Problems on a Nanobody: Which Side Chains Suit the UPF0235 Protein KKG35_11820?

An arginine in a loop is the landmark of this site on the bacterial UPF0235 protein KKG35_11820. Around it lie a phenylalanine, a lysine and two helices, one with small residues on show. The binder is a nanobody, a single antibody domain with three variable loops, CDR1 to CDR3. Every structure here is a computer model, and every verdict on binding is drawn from such models, not from an experiment.

Target: MPYLSAGGDNAVLLEIYVQPKSSKNRVCGIHNRMLKIAITAPPVDGKANSQITAFLAKLFRVPKSAVTLVSGLQGRTKKVSVSGINLEQARAVLSTIL
Starting nanobody: QVQLVESGGGSVQPGGSLRLSCVVSGYTSDLAYAGWFRQVPGKGLEWVSGIDVRRDIAYYADSVKGRFTISQDNAKNTVYLQMNSLKPEDTAMYYCAALFVDERTGEISNYWGKGTQVTVSS

Backbone model:
């Protein structure tokens, strides 16, 4: 899983590719070694970032505050930290939706 | 409506074994993941194990790898956690968790059971 790495003791890092203006929020597969995520919001005004944060928090069963955008605030390529989970837990969840 | 019911908890001595069951009832066609979490009073939830239901692939926390085995019934609807070589540190409330993914909408739904107590002591 090239898009998934350890982010410290109890955290992971995700590299994601965002497809905005979609009909639904979902994981779409892999794009250029990144986790491709479709969202309904446009890619501006923090709405896309907020939807990504909420989606990932729900997916990994962590509080929204545990999901932090590390980079890519304005772009389609984003690096996201998810605290409160380890690498093996993240693999378990992501394998079920890919 | 989806419900998760755990059973199989109890008290055992160190080195003993228990088998937990989680029965998933209701509409289950979108079940993607089932897993186990545990909680010691006053501490947060700790992920223990999970299974990719469609591919039958099991995942484990380092603290339980080699001692615990997660599995599922082929008739679907039941997930098991076989716990061997139990230690006092395994004492916790164990919760079954399920993730559903709607194929049409991509909507995620999370469900929890009410828990079953496991106590490992002399």
């Amino acid at each position: 899983m090239p898009y998934l790495s350890a982010g410290g003791d109890n955290a992971v890092l995700l590299e994601i590719y965002v497809q905005p203006k979609s009909s639904k929020n979902r994981v779409c597969g892999i794009h250029n070694r990144m986790l491709k995520i479709a969202i309904t919001a446009p890619p501006v005004d923090g709405k896309a970032n907020s939807q990504i944060t909420a989606f990932l928090a729900k997916l990994f069963r962590v509080p929204k505050s545990a999901v932090t955008l590390v980079s890519g605030l304005q772009g389609r390529t984003k690096k996201v930290s998810v605290s409160g989970i380890n690498l093996e837990q993240a693999r378990a969840v992501l394998s079920t939706i890919l | 409506q989806v419900q998760l019911v755990e059973s199989g908890g109890g008290s055992v001595q160190p080195g003993g074994s228990l088998r937990l069951s989680c029965v998933v009832s209701g509409y289950t066609s979108d079940l993607a993941y089932a897993g186990w979490f545990r909680q010691v009073p006053g501490k947060g939830l700790e992920w223990v194990s999970g299974i990719d239901v469609r591919r039958d692939i099991a995942y484990y926390a380092d603290s339980v790898k080699g001692r615990f085995t997660i599995s599922q019934d082929n008739a679907k609807n039941t997930v098991y956690l076989q716990m061997n070589s139990l230690k006092p540190e395994d004492t916790a409330m164990y919760y079954c968790a399920a993730l559903f993914v709607d194929e049409r909408t991509g909507e995620i739904s999370n469900y929890w059971g009410k828990g079953t107590q496991v106590t490992v002591s002399s």

Numbering is sequential along each chain. The landmark is the target's R61. In the starting model the binder's N110 and W112 pack on it, I108 covers the target's F55, K58 and L59, and Y33 and Y59 sit over the helix that carries A92, S95 and T96. The starting design is the first current lead, and each mutant is compared with the lead of its moment.

1. Problem: Take Y to F at position 33 in CDR1 and L to M at position 99 in CDR3. Do these substitutions affect how the binder binds the target?
Solution: They seem to: predicted binding improves, and both carry forward. Y33 packs on the target's A92 and T96; F33 keeps these and adds R61. Residue 99 has only light contacts before and after. Binder D52 loses its hydrogen bond to S95, so the gain is not a matter of more contacts everywhere. Losing a polar hydroxyl may suit this patch, but the pair shares the credit.

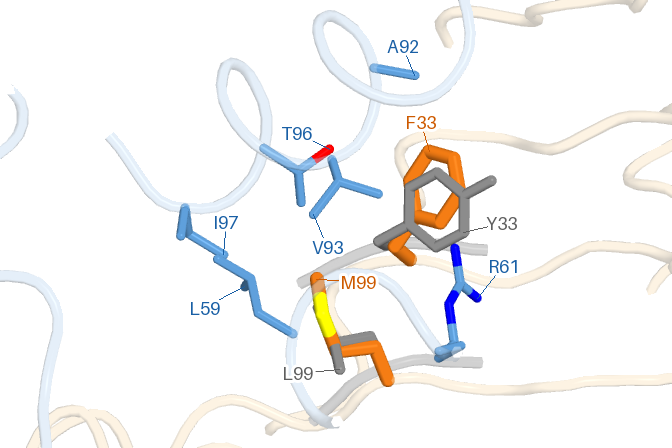
Y33F and L99M in close-up, old side chains gray, new ones orange, and target residues including R61, A92 and T96 blue. Dashes in these pictures mark polar contacts in a single prediction; a bond that most other predictions lack is treated as absent in the text.

2. Problem: Claim: with D to N at position 52 in CDR2, the mutant is a better binder than the current lead. Agree or disagree?
Solution: Disagree; it is predicted to bind far worse, and the lead stands. D52 packs on the target's T96, while N52 has no reliably modelled placement. The two side chains are close in size, so the lost negative charge is the likelier cause.

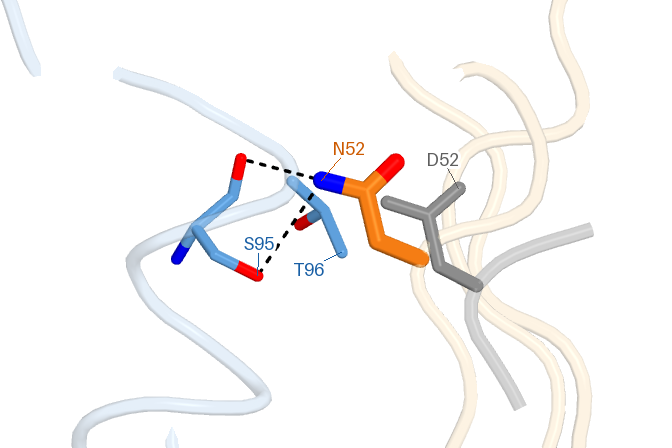
D52N in close-up, with the target's S95 and T96.

3. Problem: We need a binder at least as good as the current lead. Does N to I at position 110, in CDR3, clear that bar?
Solution: No, it falls far short in the prediction, and the lead is unchanged. The side chain of N110 hydrogen-bonds to the backbone of the target's K58 and packs on R61. Isoleucine cannot make that hydrogen bond, which probably matters here, and its own pose is uncertain.

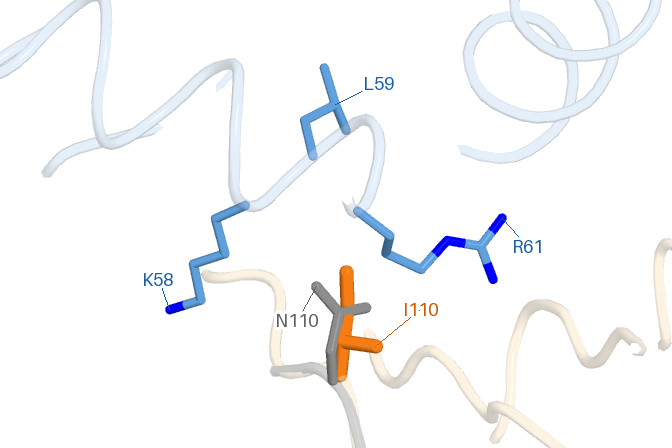
N110I laid onto the earlier design's pose, with the target's K58, L59 and R61.

4. Problem: Now F to L at position 33 comes together with N to V at position 110. Does the pair affect binding?
Solution: It seems to: binding is predicted to weaken greatly, and neither substitution is kept. F33 packs on the target's R61, A92 and T96, and N110 holds K58 and R61; neither replacement settles into a trustworthy pose. Valine, like isoleucine, cannot replace the hydrogen bond of N110, but this mutant alone cannot divide the blame.

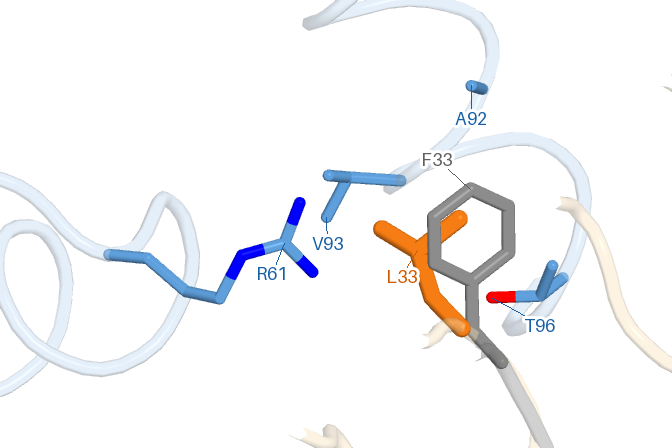
F33L in close-up, with the target's R61, A92, V93 and T96.

5. Problem: Claim: Y to F at position 59 in CDR2, with F to Y at position 100 in CDR3, beats the current lead. Agree or disagree?
Solution: Agree, it is predicted to bind better, and both substitutions join the lead. Y59 packs on the target's A92; F59 packs on A92 and S95. Residue 100 has no steady target contact either way. Elsewhere F33 gains V93, while the backbone hydrogen bond from I108 to K58 is lost. A less polar ring may suit the helix at 59, though the pair is not separated.

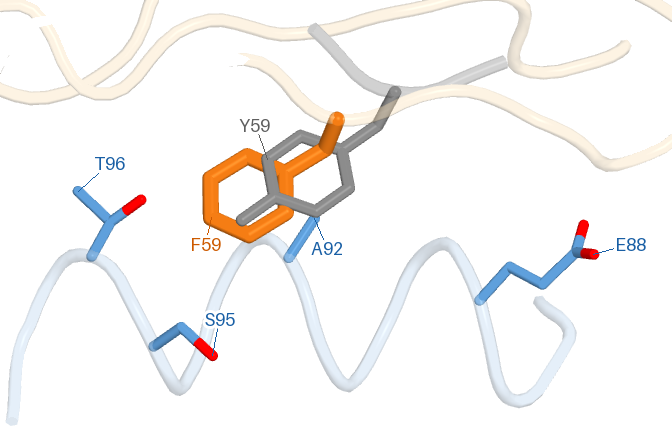
Y59F in close-up, with the target's E88, A92, S95 and T96.

6. Problem: Does the mutant with A to V at position 97 and N to D at position 110, both in CDR3, at least match the current lead?
Solution: No, the prediction puts it far short, and the lead stays. A97 only grazes the target's R61, whereas N110 bonds to the K58 backbone and packs on R61. Neither new side chain is placed with confidence. A negative charge near K58 and R61 might look welcome, so the contacts do not explain this result.

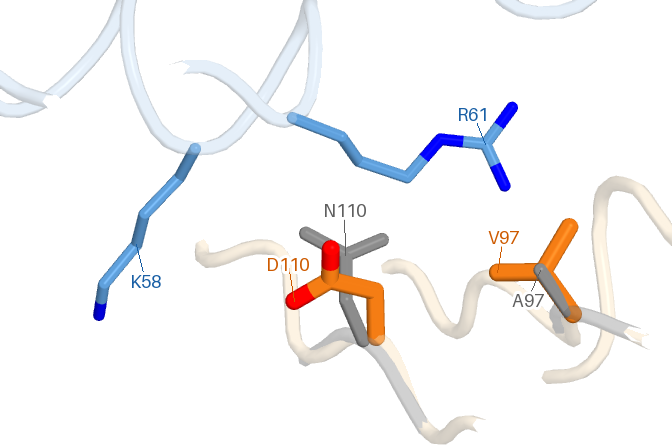
N110D and A97V laid onto the earlier design's pose, with the target's K58 and R61.

7. Problem: I to L at position 108 is paired with N to W at position 110, both in CDR3. Is binding affected?
Solution: It seems to be: predicted binding weakens, plainly but not drastically, and the lead stands. L108 still covers the target's F55, K58 and L59, and W110 still bonds to the K58 backbone and packs on R61. Binder E107 even gains a salt bridge with K58. Against that, F33 loses V93 and F37 loses R61; the bulk of tryptophan may disturb its surroundings.

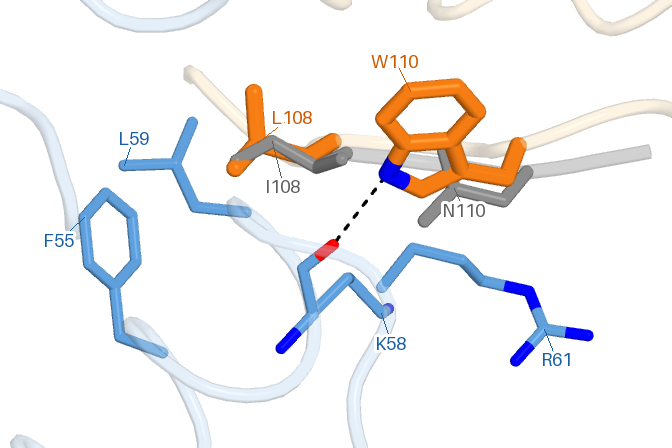
I108L and N110W in close-up, with the target's F55, K58, L59 and R61.

8. Problem: Claim: A to P at position 97 with N to R at position 110 makes a better binder than the current lead. Agree or disagree?
Solution: Disagree; it is predicted to bind far worse, and nothing is carried forward. The old A97 is only a light neighbor of the target's R61, while N110 bonds to K58 and packs on R61. Both replacements lack a dependable pose. An arginine at 110 would sit near two positive target residues, a likely source of repulsion, though proline at 97 may also contribute.

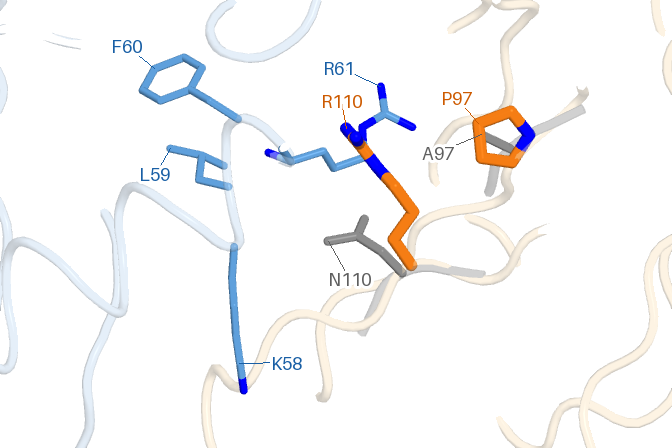
N110R and A97P laid onto the earlier design's pose, with the target's K58, L59, F60 and R61.

9. Problem: Can G to I at position 106 and N to A at position 110, both in CDR3, hold the level of the current lead?
Solution: No, this mutant is predicted to fall far short, and the lead remains. G106 lightly touches the target's K24, N25 and F55, and N110 makes its usual contacts with K58 and R61. The model is unsure of both new side chains. Alanine cannot make the hydrogen bond of asparagine, and isoleucine adds bulk where there was none; either could be at fault.

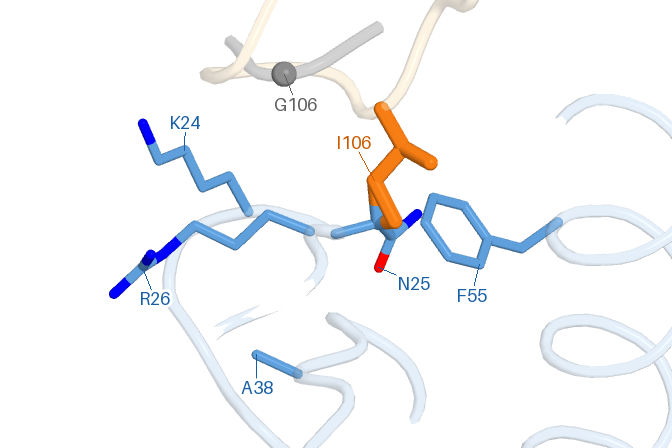
G106I in close-up, with the target's K24, N25, R26, A38 and F55.

10. Problem: D to P at position 102 changes a CDR3 residue that has no steady contact with the target. Does it affect binding?
Solution: It seems to: predicted binding improves, and P102 enters the lead. The new residue does not touch the target steadily either, but the nearby binder residue E107 gains a salt bridge with the target's K24. Proline is rigid and may steady the loop, an inference the contacts cannot confirm.

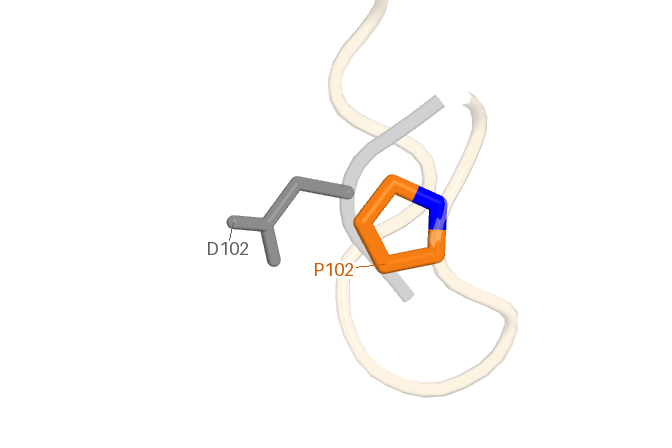
D102P in close-up, where no target residue is close enough to be drawn.

11. Problem: Claim: N to P at position 110 improves on the current lead. Agree or disagree?
Solution: Disagree; the prediction is far worse binding, and N110 stays. Asparagine bonds to the backbone of the target's K58 and packs on R61, but P110 has no clear position. Proline's side chain cannot form a hydrogen bond, the same lack as in isoleucine.

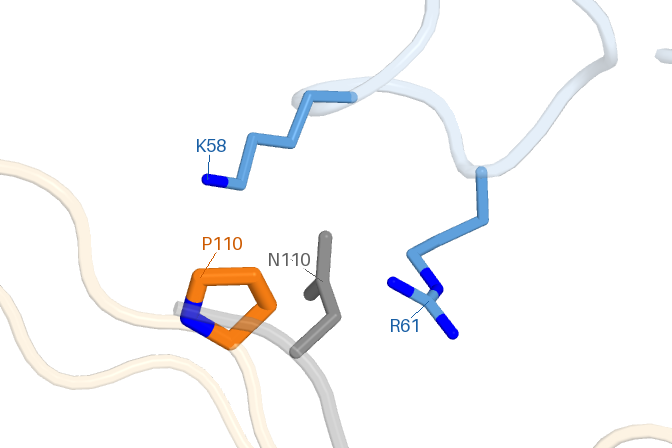
N110P in close-up, with the target's K58 and R61.

12. Problem: Does M to W at position 99, in CDR3, give a binder at least as good as the current lead?
Solution: No, it is predicted to fall far short, and M99 is retained. In this lead M99 packs on the target's R61; W99 finds no convincing placement. Tryptophan is much larger and stiffer than methionine, so the space is probably too tight for it.

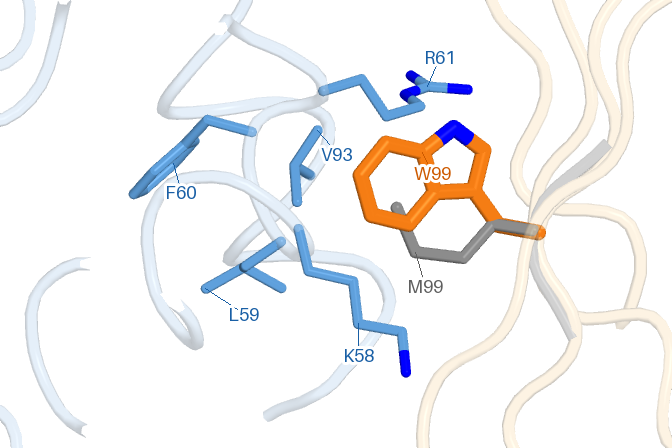
M99W laid onto the earlier design's pose, with the target's K58, L59, F60, R61 and V93.

13. Problem: Two CDR2 side chains are cut back together, D to A at position 52 and F to A at position 59. Does this affect binding?
Solution: It seems to: binding is predicted to weaken greatly, and the lead is unchanged. D52 packs on the target's T96 and F59 on A92 and S95, while neither alanine is modelled with confidence. The mutant gives up a charge and an aromatic ring at once, and either loss could matter.

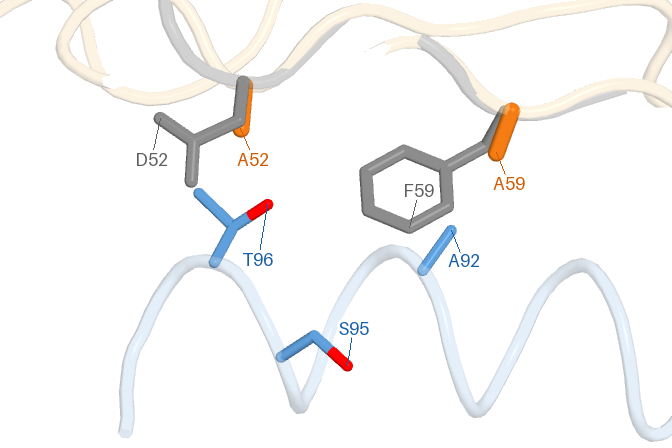
F59A and D52A laid onto the earlier design's pose, with the target's A92, S95 and T96.

14. Problem: Claim: R to H at position 55, in CDR2, yields a better binder than the current lead. Agree or disagree?
Solution: Disagree; it is predicted to bind far worse, and R55 stays. The arginine side chain hydrogen-bonds to the backbone of the target's T96, and H55 has no secure pose. Histidine is shorter, so it may not reach the same partner.

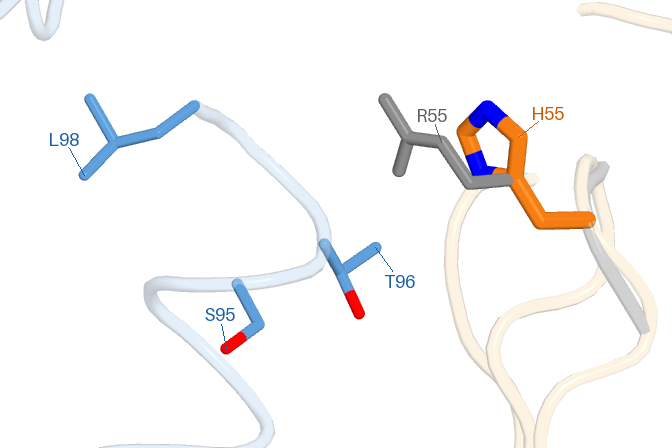
R55H laid onto the earlier design's pose, with the target's S95, T96 and L98.

15. Problem: F to L at position 33, in CDR1, returns, this time by itself. Does the mutant at least match the current lead?
Solution: Yes, and it is predicted to surpass it, so L33 is carried forward. F33 packs on the target's R61, A92, V93 and T96; L33 keeps only V93 and T96. Binder V101 gains I97, and binder D62 no longer sits close to the like-charged E88, which may help. The earlier failure of this substitution beside N110V now points toward position 110, although the lead has changed since.

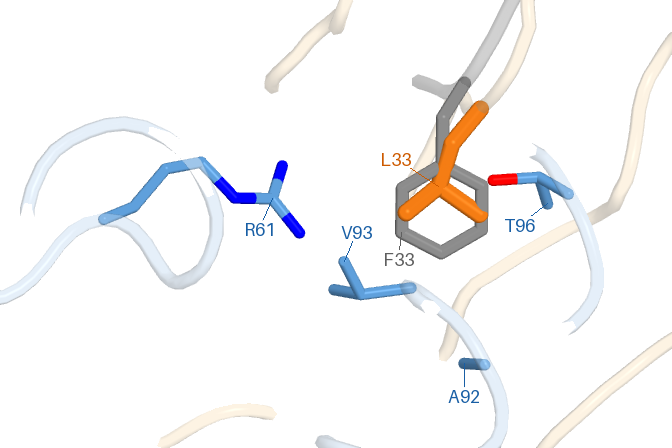
F33L in close-up, with the target's R61, A92, V93 and T96.

16. Problem: G to L at position 106, in CDR3, is tested alone. Does it affect binding?
Solution: It seems to: predicted binding weakens greatly, and G106 stays. Glycine lightly touches the target's N25 and R26; L106 packs on R26, and F59 gains E88. More contact, then, but a worse prediction. The added bulk probably costs more than it earns.

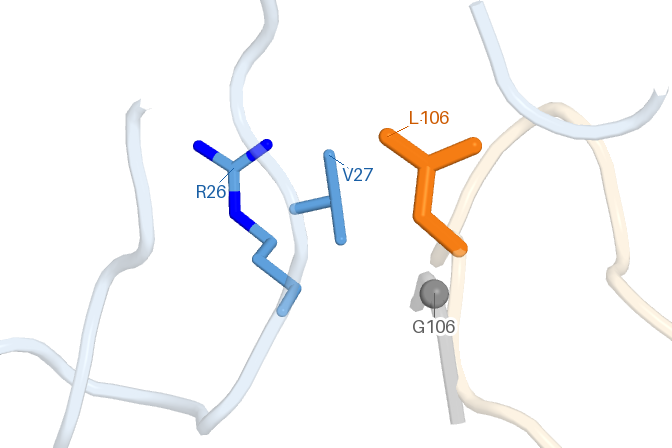
G106L in close-up, with the target's R26 and V27.

17. Problem: Claim: N to Y at position 110 makes a better binder than the current lead. Agree or disagree?
Solution: Disagree; it is predicted to bind far worse, and the lead holds. Y110 still packs on the target's R61, but its hydrogen bond moves from the backbone of K58 to that of L59. D52 regains its bond to S95, yet V101 loses I97. The larger ring probably fits poorly where the small amide sat.

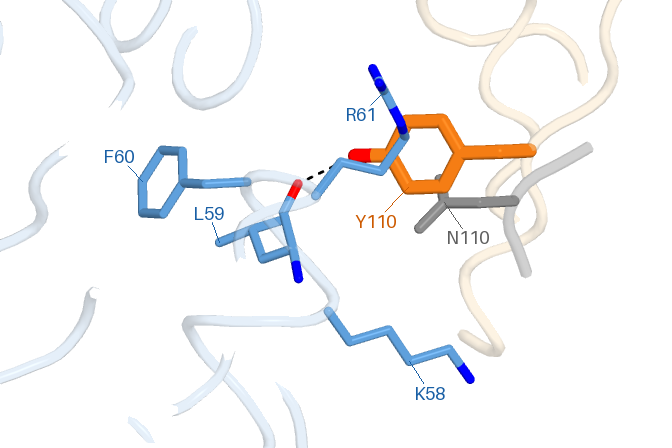
N110Y in close-up, with the target's K58, L59, F60 and R61.

18. Problem: Does R to M at position 54, in CDR2, keep the binder at the level of the current lead?
Solution: No, it falls short in the prediction, by a plain margin, and R54 stays. The arginine only brushes the target's T96, and M54 has no steady contact. The backbone of T105 gains a hydrogen bond to K24, while V101 loses I97. Lost positive charge may play a part, but these contacts do not settle it.

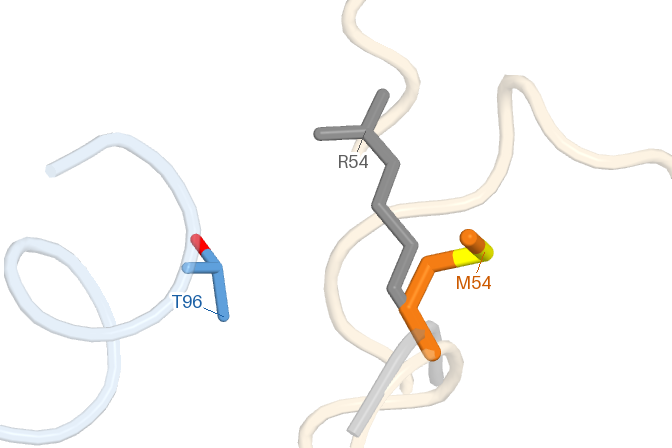
R54M in close-up, with the target's T96.

19. Problem: Threonine goes in twice, D to T at position 52 in CDR2 and I to T at position 108 in CDR3. Is binding affected?
Solution: It seems to be: predicted binding weakens greatly, and neither is kept. D52 packs on the target's T96, and I108 covers F55, K58 and L59 while its backbone bonds to K58. Neither threonine has a reliable pose. One substitution removes a charge and the other greasy surface, so the blame stays shared.

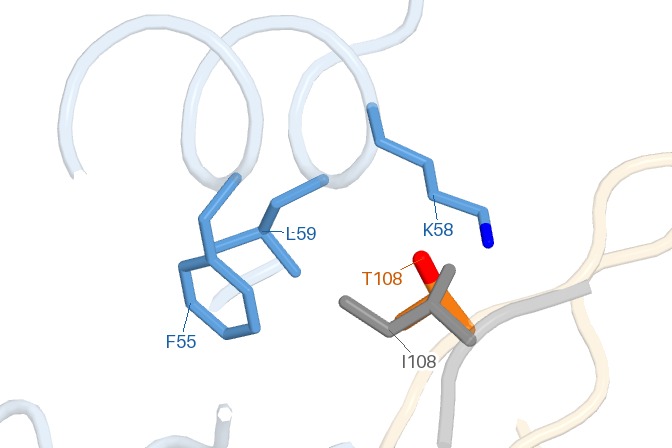
I108T laid onto the earlier design's pose, with the target's F55, K58 and L59.

The overall best is therefore the lead left by the F33L mutant. It differs from the start by Y33L, Y59F, L99M, F100Y and D102P, and it is predicted to bind far better.

Final nanobody: QVQLVESGGGSVQPGGSLRLSCVVSGYTSDLALAGWFRQVPGKGLEWVSGIDVRRDIAFYADSVKGRFTISQDNAKNTVYLQMNSLKPEDTAMYYCAAMYVPERTGEISNYWGKGTQVTVSS

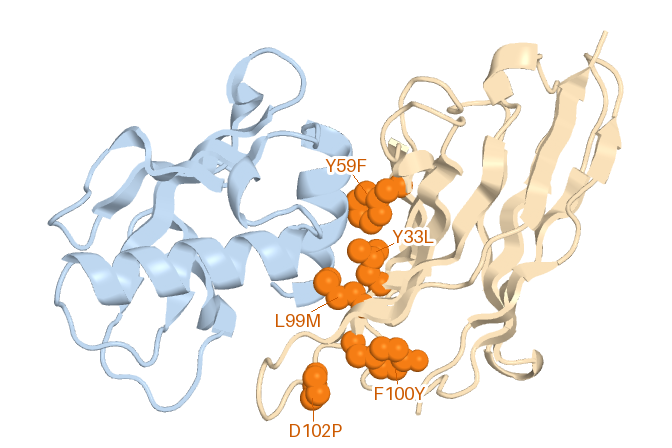
The whole final complex, target pale blue and binder pale orange, with the side chains that differ from the start as orange spheres.

What does this target want from a binder? The predictions favor a small, neutral amide at position 110, bonding to the K58 backbone beside R61. All eight replacements there did worse; isoleucine, proline and tyrosine did so alone, the others with partners. They favor aspartate at 52, where asparagine failed alone and alanine and threonine failed in pairs, and arginine at 55, bonding to the helix backbone.

Over the small helix residues, greasy side chains do well: leucine at 33 and, less certainly, phenylalanine at 59, which arrived with a partner. Isoleucine at 108 suits F55, K58 and L59, though its replacements were never tried alone. Methionine is favored over tryptophan at 99, arginine over methionine at 54, and proline over aspartate at 102.

What should be avoided? Bulk at glycine 106, even when it adds contact, and any trade of N110 for a greasy, charged or large side chain. Position 97 remains open, because it changed only alongside 110.